The target is a JAB domain-containing protein from Pseudomonadota, possibly just one domain of it: MIEVVLPANVAVKLRRELRRAGDREIGGVLAGEDLGGGRFLVADLSVQRSGGGVAHFVRDPGAHRRFMRRFLARTGNDYTRFNYLGEWHSHPSFPALPSGTDLRQMQGLIEERGQPANFLVLLVVKLGRGGEIEATGHAFRRGAHVVQARVAREEGGEVLAPKTPFERLSGTWMAWRREGAKWL

The starting design is a 65-residue minibinder: MINVQNMTDEEIEKLADEIIKDKKGKDKEKAKKALVKVFKKLARDPDSLGFIAILEIVAIFFEEE

The predicted pose of the binder on its target:
């Protein structure tokens, strides 16, 4: 199982941006660090705050290209340890779960010709009760169904997530996918 | 379809050369080294970090703003 770790400084940035956005959906790309053993740190993330929602992360790479270039430069261009991990966006008025459109878009990304990545991550986030971040993580691989990625805090704490439904959902995930999240 | 799993080091070198063959820029050798290093990691470790498309790595080295 892939694990995604949210460090304290990025969590602070994320909470600030989610509070600023209120009921508007926001999002961006995830810059990751490979920690080994299937564990990945969200080392930084970009924020697209344009009115309306998170739009065109993959179809508008220019919106986030400068962010990734600067991030990689800060790492000394160590592309095997530090690189693109995936995308994130918020669901302020809905559960922090990917929609069918989200799943379809991410699966399309990993299936693109010229996409050499072994996997991509989607984080869906919201501010929950008390200002805590609630999140789910999902990993997408070429030719495979989406699977849950564990989301954890750097200090060993766990981000609130519907862990049990997703761990058991490998069978029942097909049911909700069929009813509302399914794409062509 | 770029799937580098099970490619030999020689096949990876050729792939990197093919990707950058028509590119201009003084950082061409750095770009090749980066591509080869990334492809070797992807080929040998299925849990290696996901990357945006190869075109984005090339854009970092060759498309300046």
């Amino acid at each position: 199982m892939i694990e995604v770790v949210l460090p304290a400084n990025v969590a602070v940035k994320l909470r600030r941006e989610l509070r600023r956005a209120g009921d508007r959906e926001i999002g961006g790309v995830l810059a990751g660090e490979d920690l080994g053993g299937g564990r990945f740190l969200v080392a930084d993330l970009s924020v697209q705050r344009s009115g309306g929602g998170v739009a065109h992360f993959v179809r508008d790479p220019g919106a986030h290209r400068r962010f990734m270039r600067r991030f990689l430069a800060r790492t000394g261009n160590d592309y095997t340890r530090f690189n693109y991990l995936g995308e994130w966006h918020s669901h302020p008025s809905f559960p922090a779960l990917p929609s069918g459109t989200d799943l379809r878009q991410m699966q399309g990304l990993i299936e693109e010709r010229g996409q050499p990545a072994n996997f991509l991550v989607l984080l869906v986030v919201k501010l929950g009760r008390g200002g805590e971040i609630e999140a789910t993580g999902h990993a997408f691989r070429r030719g495979a169904h989406v699977v849950q990625a564990r989301v954890a805090r750097e200090e060993g704490g766990e981000v609130l997530a519907p862990k049990t439904p997703f761990e058991r959902l490998s069978g029942t995930w097909m049911a909700w996918r069929r009813e509302g999240a399914k794409w062509l | 379809m770029i799937n580098v799993q099970n490619m030999t080091d020689e096949e990876i070198e050729k792939l990197a050369d093919e990707i950058i063959k028509d590119k201009k820029g003084k950082d061409k050798e750095k770009a090749k080294k980066a591509l080869v290093k990334v492809f070797k990691k992807l080929a040998r470790d299925p849990d290696s970090l996901g990357f945006i498309a190869i075109l984005e790595i090339v854009a970092i080295f060759f498309e300046e703003e």

The site on the target spans a helix bearing His64, Arg65, Met68 and Arg69, strands bearing Phe40, Asn83, Tyr84 and Leu85, and loops around Tyr79, Pro116 and Arg141. Nothing here is measured in a lab: every structure and outcome is computed. Each step makes one or more replacements in the baseline, the best binder so far. At first that is the starting design, which cannot be placed on the target with confidence.

Step 1 is K37Y, in the binder's second helix, where Lys37 has no reliable contacts to describe. If I had to sum up the prediction in a word, it would be worse. The variant also lacks a dependable placement, so no contact explains the drop.

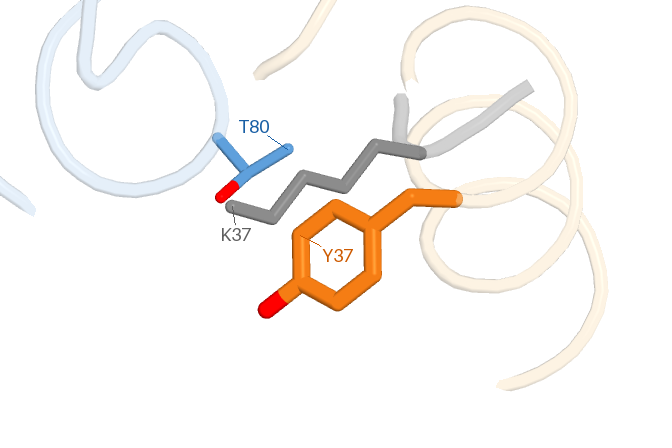
K37Y is shown with the old side chain gray, the new one orange and the target's Thr80 blue. The close-ups each come from a single predicted structure, whose polar contacts are dashed; a bond that most other predictions lack is treated as absent in the text.

Step 2 combines L42F in helix 2 with the loop replacements N3Q, L49F and F51H, all at positions with no known partners. They yield a binder predicted to grip the target less firmly than the baseline. Its position remains uncertain, and no single replacement can be blamed.

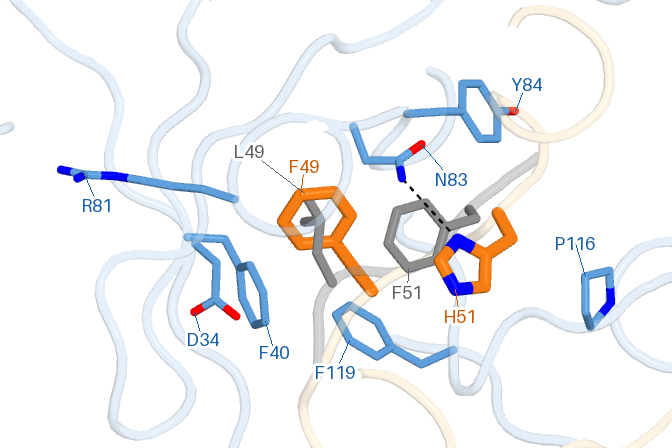
L49F and F51H are shown with target residues including Phe40, Asn83, Tyr84 and Phe119.

Step 3, E18K, reverses a charge in helix 1, again with no contacts to go on. Against the target, this variant is predicted to perform on par with the baseline, and it is not kept. Lys18 makes no lasting contact with the target, which may be why its charge matters little.

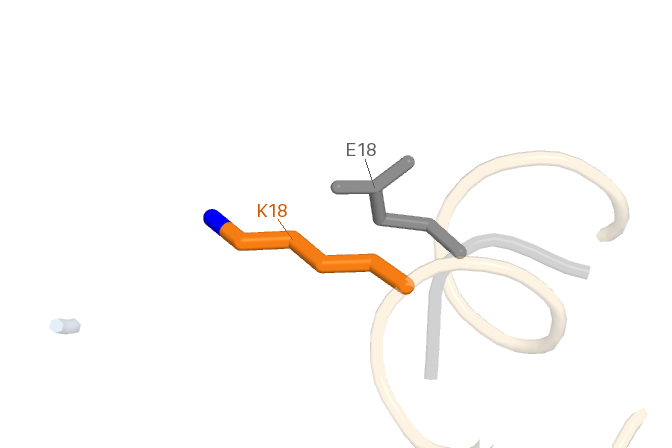
E18K is shown with no target residue near enough to draw.

Step 4, A53Y, puts a large aromatic side chain on a binder loop, where Ala53 has no established partner. For the complex, this is predicted to be a strongly affinity-enhancing change, and it becomes the baseline. The binder now has a credible placement, with Tyr53 lying against the target's Leu109 and Glu112 and hydrogen bonding to the latter. A ring and a hydroxyl probably provide an anchor that a methyl group cannot.

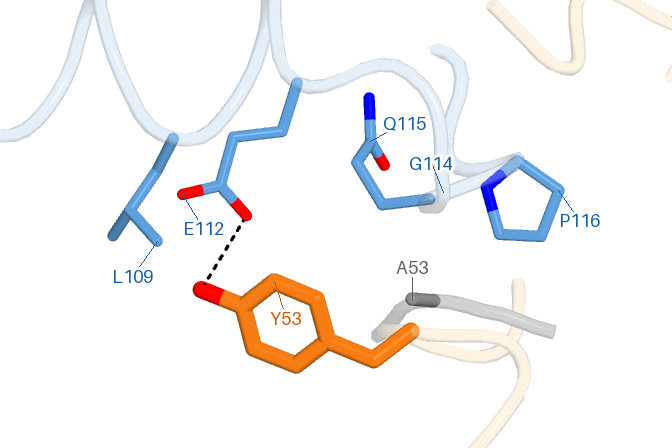
A53Y is shown with target residues including Leu109, Glu112 and Pro116.

Step 5 makes A34I, S48P, E56Q and A59L. In the baseline, Ala34 rests on the target's Tyr79, Ser48 hydrogen bonds to Asn118, and Glu56 grazes Pro61 and Arg65. The binder's Ala59 meets Arg65 and bonds through its backbone to Arg69. Swapped in together, the replacements severely impair predicted binding. The variant has no reliable placement. Losing serine's hydroxyl or crowding the alanine sites could contribute, but the effects cannot be separated.

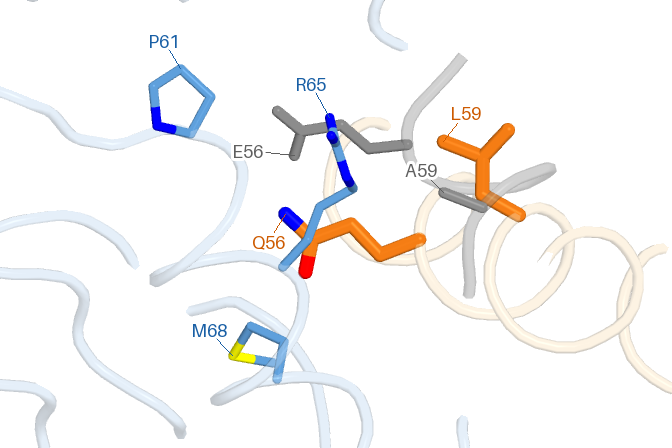
E56Q and A59L, laid onto the earlier pose, are shown with the target's Pro61, Arg65 and Met68.

Step 6 is L42I. Leu42, in helix 2, sits against the target's Pro116 and Asn118, with a backbone hydrogen bond to the latter. In a word, the prediction is worse. Ile42 keeps that bond and the Pro116 contact but no longer packs with Asn118, while the binder's Leu49 parts from Phe119. Although some contacts form elsewhere, a side chain branching nearer the backbone may fit this baseline less well.

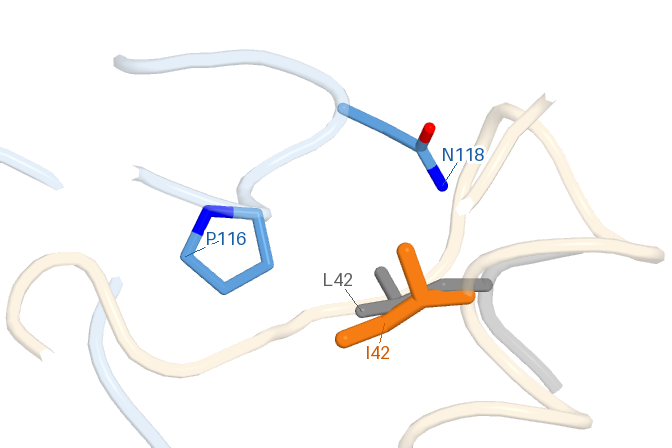
L42I is shown with the target's Pro116 and Asn118.

Step 7, E64R, changes a glutamate near the binder's C-terminus that just brushes the target's Arg69. It yields a binder expected to hold the target far less firmly than the baseline. Arg64 finds no stable partner, and Ala59 loses Arg65 and Arg69, though Glu56 gains a salt bridge to Arg65. Repulsion from these target arginines is a plausible cause, since charge acts beyond touching distance.

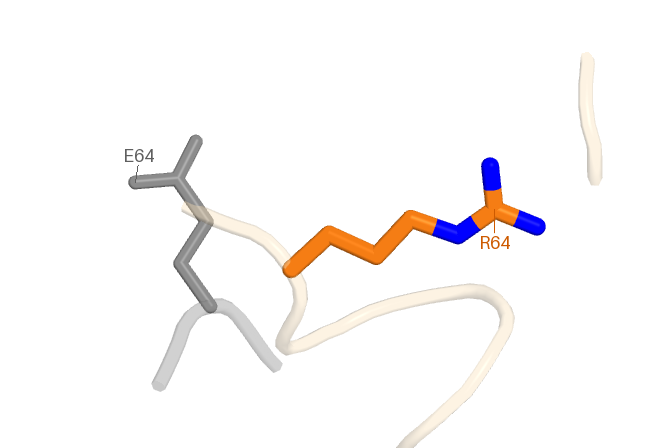
E64R is shown with the old binder laid onto the new pose and no target residue within drawing range.

Step 8 is M1R, at the other end of the binder, where Met1 leans on the target's Arg113 and Arg142. The variant is predicted to perform worse than the baseline. Arg1 only skims Arg113, and the binder's Asn3 loses Arg142. A positive side chain is probably unwelcome among these arginines too.

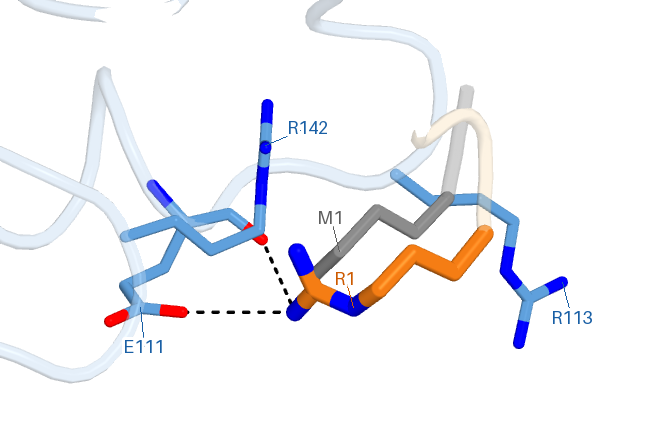
M1R is shown with the target's Glu111, Arg113 and Arg142.

Step 9, A59R, alters the helix 3 alanine that contacts the target's Arg65 and Arg69. In the modelled complex, this is a sharply affinity-reducing change. Arg59 lands close to Arg69, and contacts rearrange elsewhere, including the loss of a backbone hydrogen bond from the binder's Ile2 to Arg113. The like charges probably push the binder out of position.

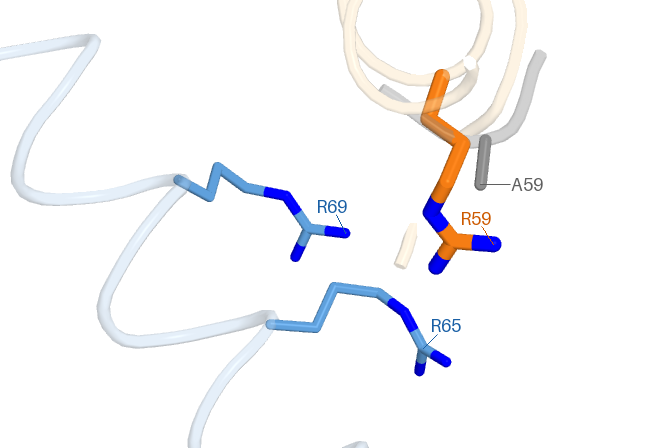
A59R is shown with the target's Arg65 and Arg69, the old binder laid onto the new pose.

Step 10 is I52F, at a loop residue nestled against the target's Tyr84, Gln115 and Leu120. Swapped into the baseline, it leaves predicted binding about the same and is not adopted. Phe52 stays on Tyr84 and makes a backbone hydrogen bond to Gln115 but gives up Leu120, so gains and losses may cancel.

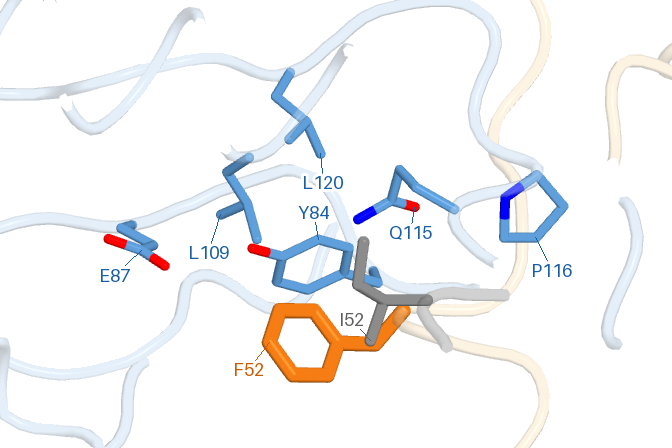
I52F is shown with target residues including Tyr84, Gln115 and Leu120.

Step 11 combines L49R, I52L, E56D and I57V. The loop residue Leu49 lies in a target patch formed by Gly32, Glu33, Asp34, Phe40, Asn83, Leu85 and Phe119. Ile52 and Glu56 sit as described, and Ile57 has no consistent partner. Summed up briefly, the prediction is far worse. No trustworthy placement remains. Putting a charge into leucine's partly hydrophobic seat is the likeliest cause, though it is not isolated here.

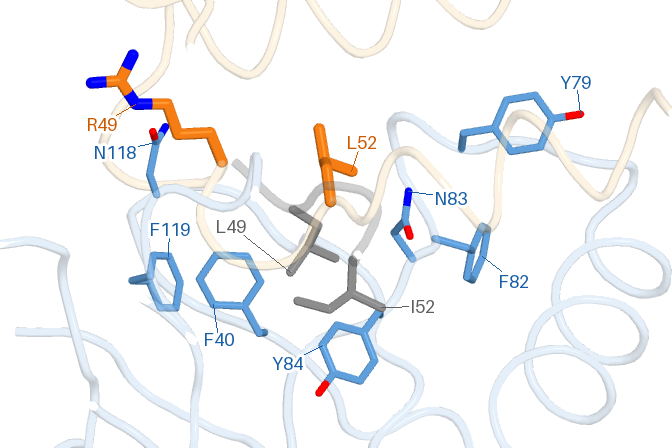
L49R and I52L are shown with target residues including Phe40, Tyr84 and Phe119.

Step 12 makes I2M, L42I, F51P and A59D. The binder's Ile2 touches Pro116 and pairs backbones with Arg113, Leu42 meets Pro116 and Asn118, Phe51 rests on Tyr79 and Asn83, and Ala59 faces Arg65 and Arg69. The resulting binder is predicted to grip more firmly, and all four replacements enter the baseline.

Asp59 forms a salt bridge with the target's Arg65, and Pro51 lightly meets Asn83 and the stretch from Gln115 to Ala117. Met2 has no stable contact, Ile42 sits as in step 6, and the binder's Gln5 gains hydrogen bonds to Pro116 and Arg142. The new charge pair is an appealing explanation, given step 9, but the credit belongs to the group. Notice that L42I is carried forward despite doing harm alone.

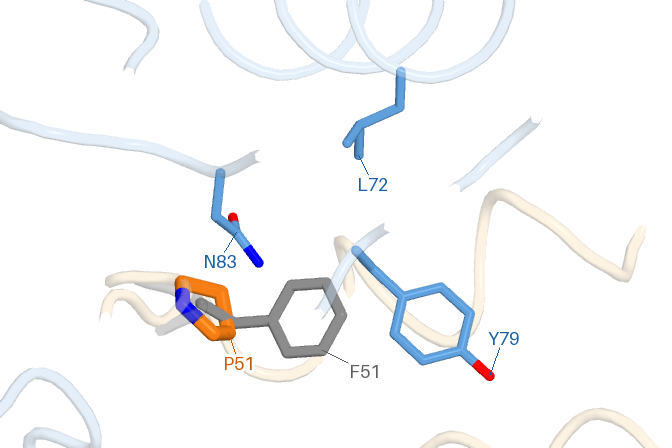
F51P is shown with the target's Leu72, Tyr79 and Asn83.

Step 13, L49P, changes only the leucine seated among the target's Phe40, Leu85 and Phe119. This variant is predicted to perform far worse than the baseline. It can no longer be placed reliably, probably because proline fills less of the patch and constrains the loop.

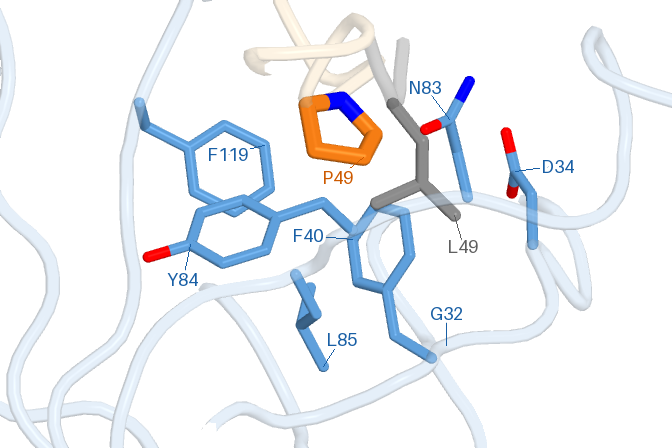
L49P is shown with target residues including Phe40, Leu85 and Phe119.

Step 14, E63D, shortens an acidic side chain in the binder's tail that forms a salt bridge with the target's Arg69. The change is computed to enhance affinity and joins the baseline. Asp63 keeps the bridge, while Phe39 reaches the target's Pro116, Glu56 reaches Met68, and Pro51 pairs backbones with Ala117. The shorter link may let the binder settle more snugly.

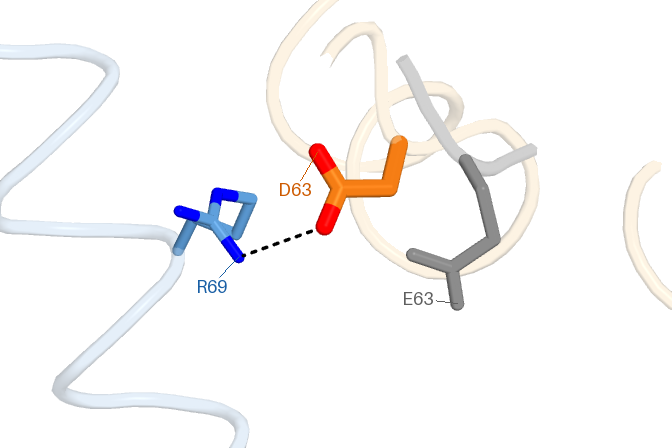
E63D is shown with the target's Arg69.

Step 15 is D47F, at a loop aspartate that forms a salt bridge with the target's Arg141. Introduced into the baseline, it greatly impairs predicted binding. The binder's placement becomes uncertain, suggesting that the charge pair helps locate this loop.

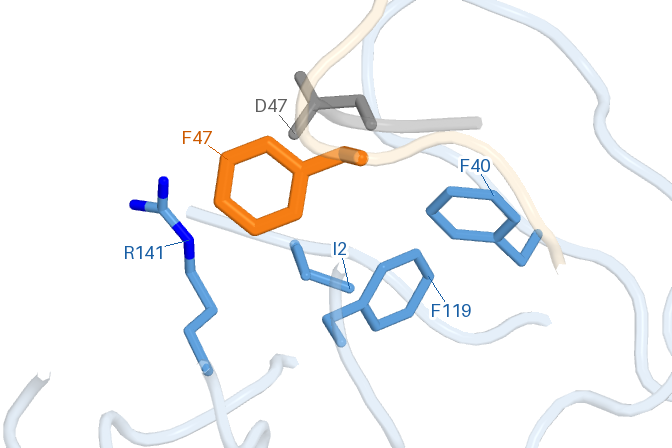
D47F is shown with the target's Ile2, Phe40, Phe119 and Arg141.

Step 16 combines V38I, P46F, G50P and Y53P. Val38 touches the target's Tyr79, Pro46 bonds through its backbone to Arg141, and Gly50 skims Asn83, Tyr84 and Ala117. Tyr53 has changed partners since step 4, now hydrogen bonding to the target's Arg59 and resting on Pro61 and His64. In short, the prediction is much worse. Ile38 keeps Tyr79, Phe46 adds packing on Arg141, and Pro50 gains a backbone bond to Tyr84 and packing around it, but Pro53 holds nothing steadily. Losing the tyrosine may outweigh those gains, although any of the replacements could contribute.

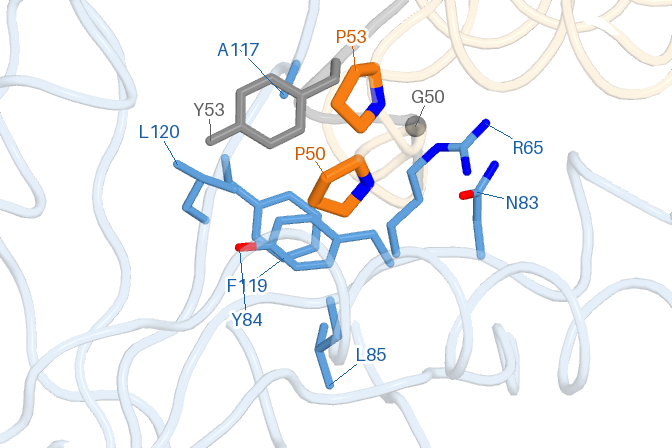
G50P and Y53P are shown with target residues including Arg65, Tyr84 and Ala117.

Step 17, D47I, returns to the aspartate paired with the target's Arg141. It yields a binder expected to grip far less firmly than the baseline. Ile47 settles against the target's Ile2, Phe40 and Phe119, but the salt bridge is gone, as is the backbone bond from Pro46 to Arg141. Hydrophobic contact apparently cannot make up for these polar links.

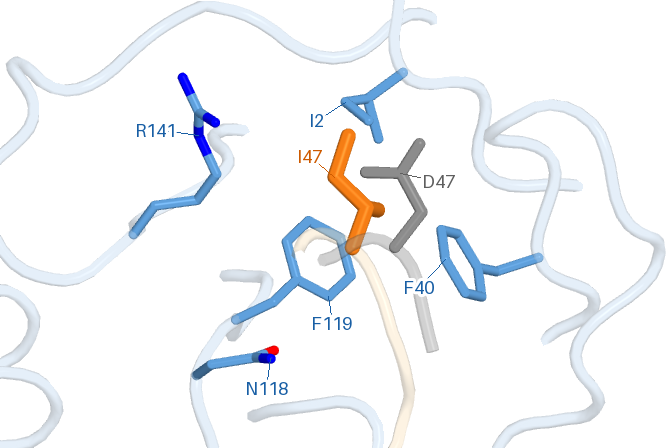
D47I is shown with target residues including Ile2, Phe40, Phe119 and Arg141.

Step 18 makes Q5R, A34K, D47E and L49M. Gln5 hydrogen bonds to the target's Asn118, Arg142 and the backbone of Pro116 and Ala117. Ala34 rests on Tyr79, Asp47 pairs with Arg141, and Leu49 occupies its patch. Against the target, the variant is predicted to perform far worse than the baseline. Arg5 merely rests on Asn118, Lys34 grazes Asn77, and Glu47 leaves Arg141 for the backbone of Gly38, while Met49 still covers the patch. The lost polar links are plausible causes, though none is tested alone here.

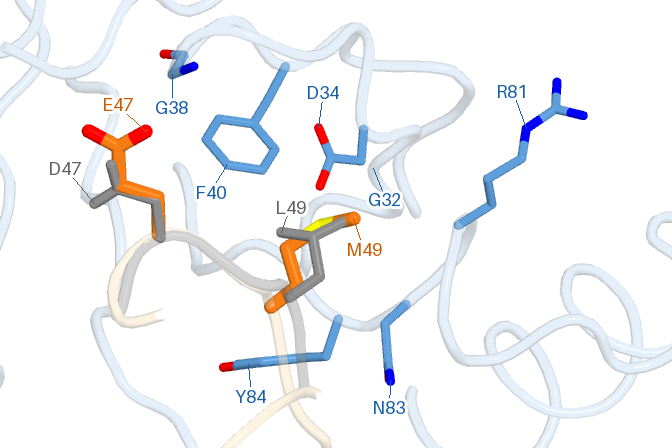
L49M and D47E are shown with target residues including Asp34, Gly38 and Phe40.

The best design overall is the baseline from step 14, which carries I2M, L42I, F51P, A53Y, A59D and E63D and is predicted to bind far better than the start: MMNVQNMTDEEIEKLADEIIKDKKGKDKEKAKKALVKVFKKIARDPDSLGPIYILEIVDIFFDEE

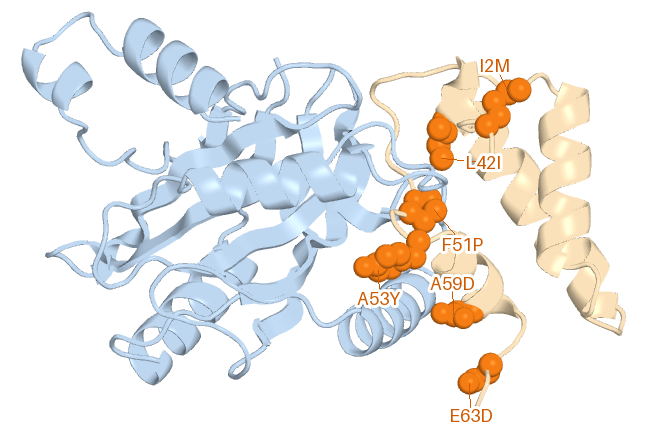
The final complex is shown with the target pale blue, the binder pale orange and side chains that differ from the start as orange spheres.

The predictions favor a binder whose loop from positions 47 to 53 carries the interface. Tyrosine at 53 has the clearest support, although its modelled partners vary. Position 49 suits a hydrophobic side chain such as leucine against the target's Phe40, Leu85 and Phe119, and position 47 favors aspartate paired with Arg141. Position 52 accepts isoleucine or phenylalanine against Tyr84.

Around that loop, the predictions favor aspartates at binder positions 59 and 63, facing the target's Arg65 and Arg69, though only the one at 63 is tested alone. The best design also has Gln5 hydrogen bonding to the target's Pro116 loop, and nonpolar residues at 34, 38, 57 and 60 against Tyr79. The predictions argue against arginine at binder positions 1, 59 and 64, hydrophobic residues at 47, and proline at 49 or, less certainly, 53.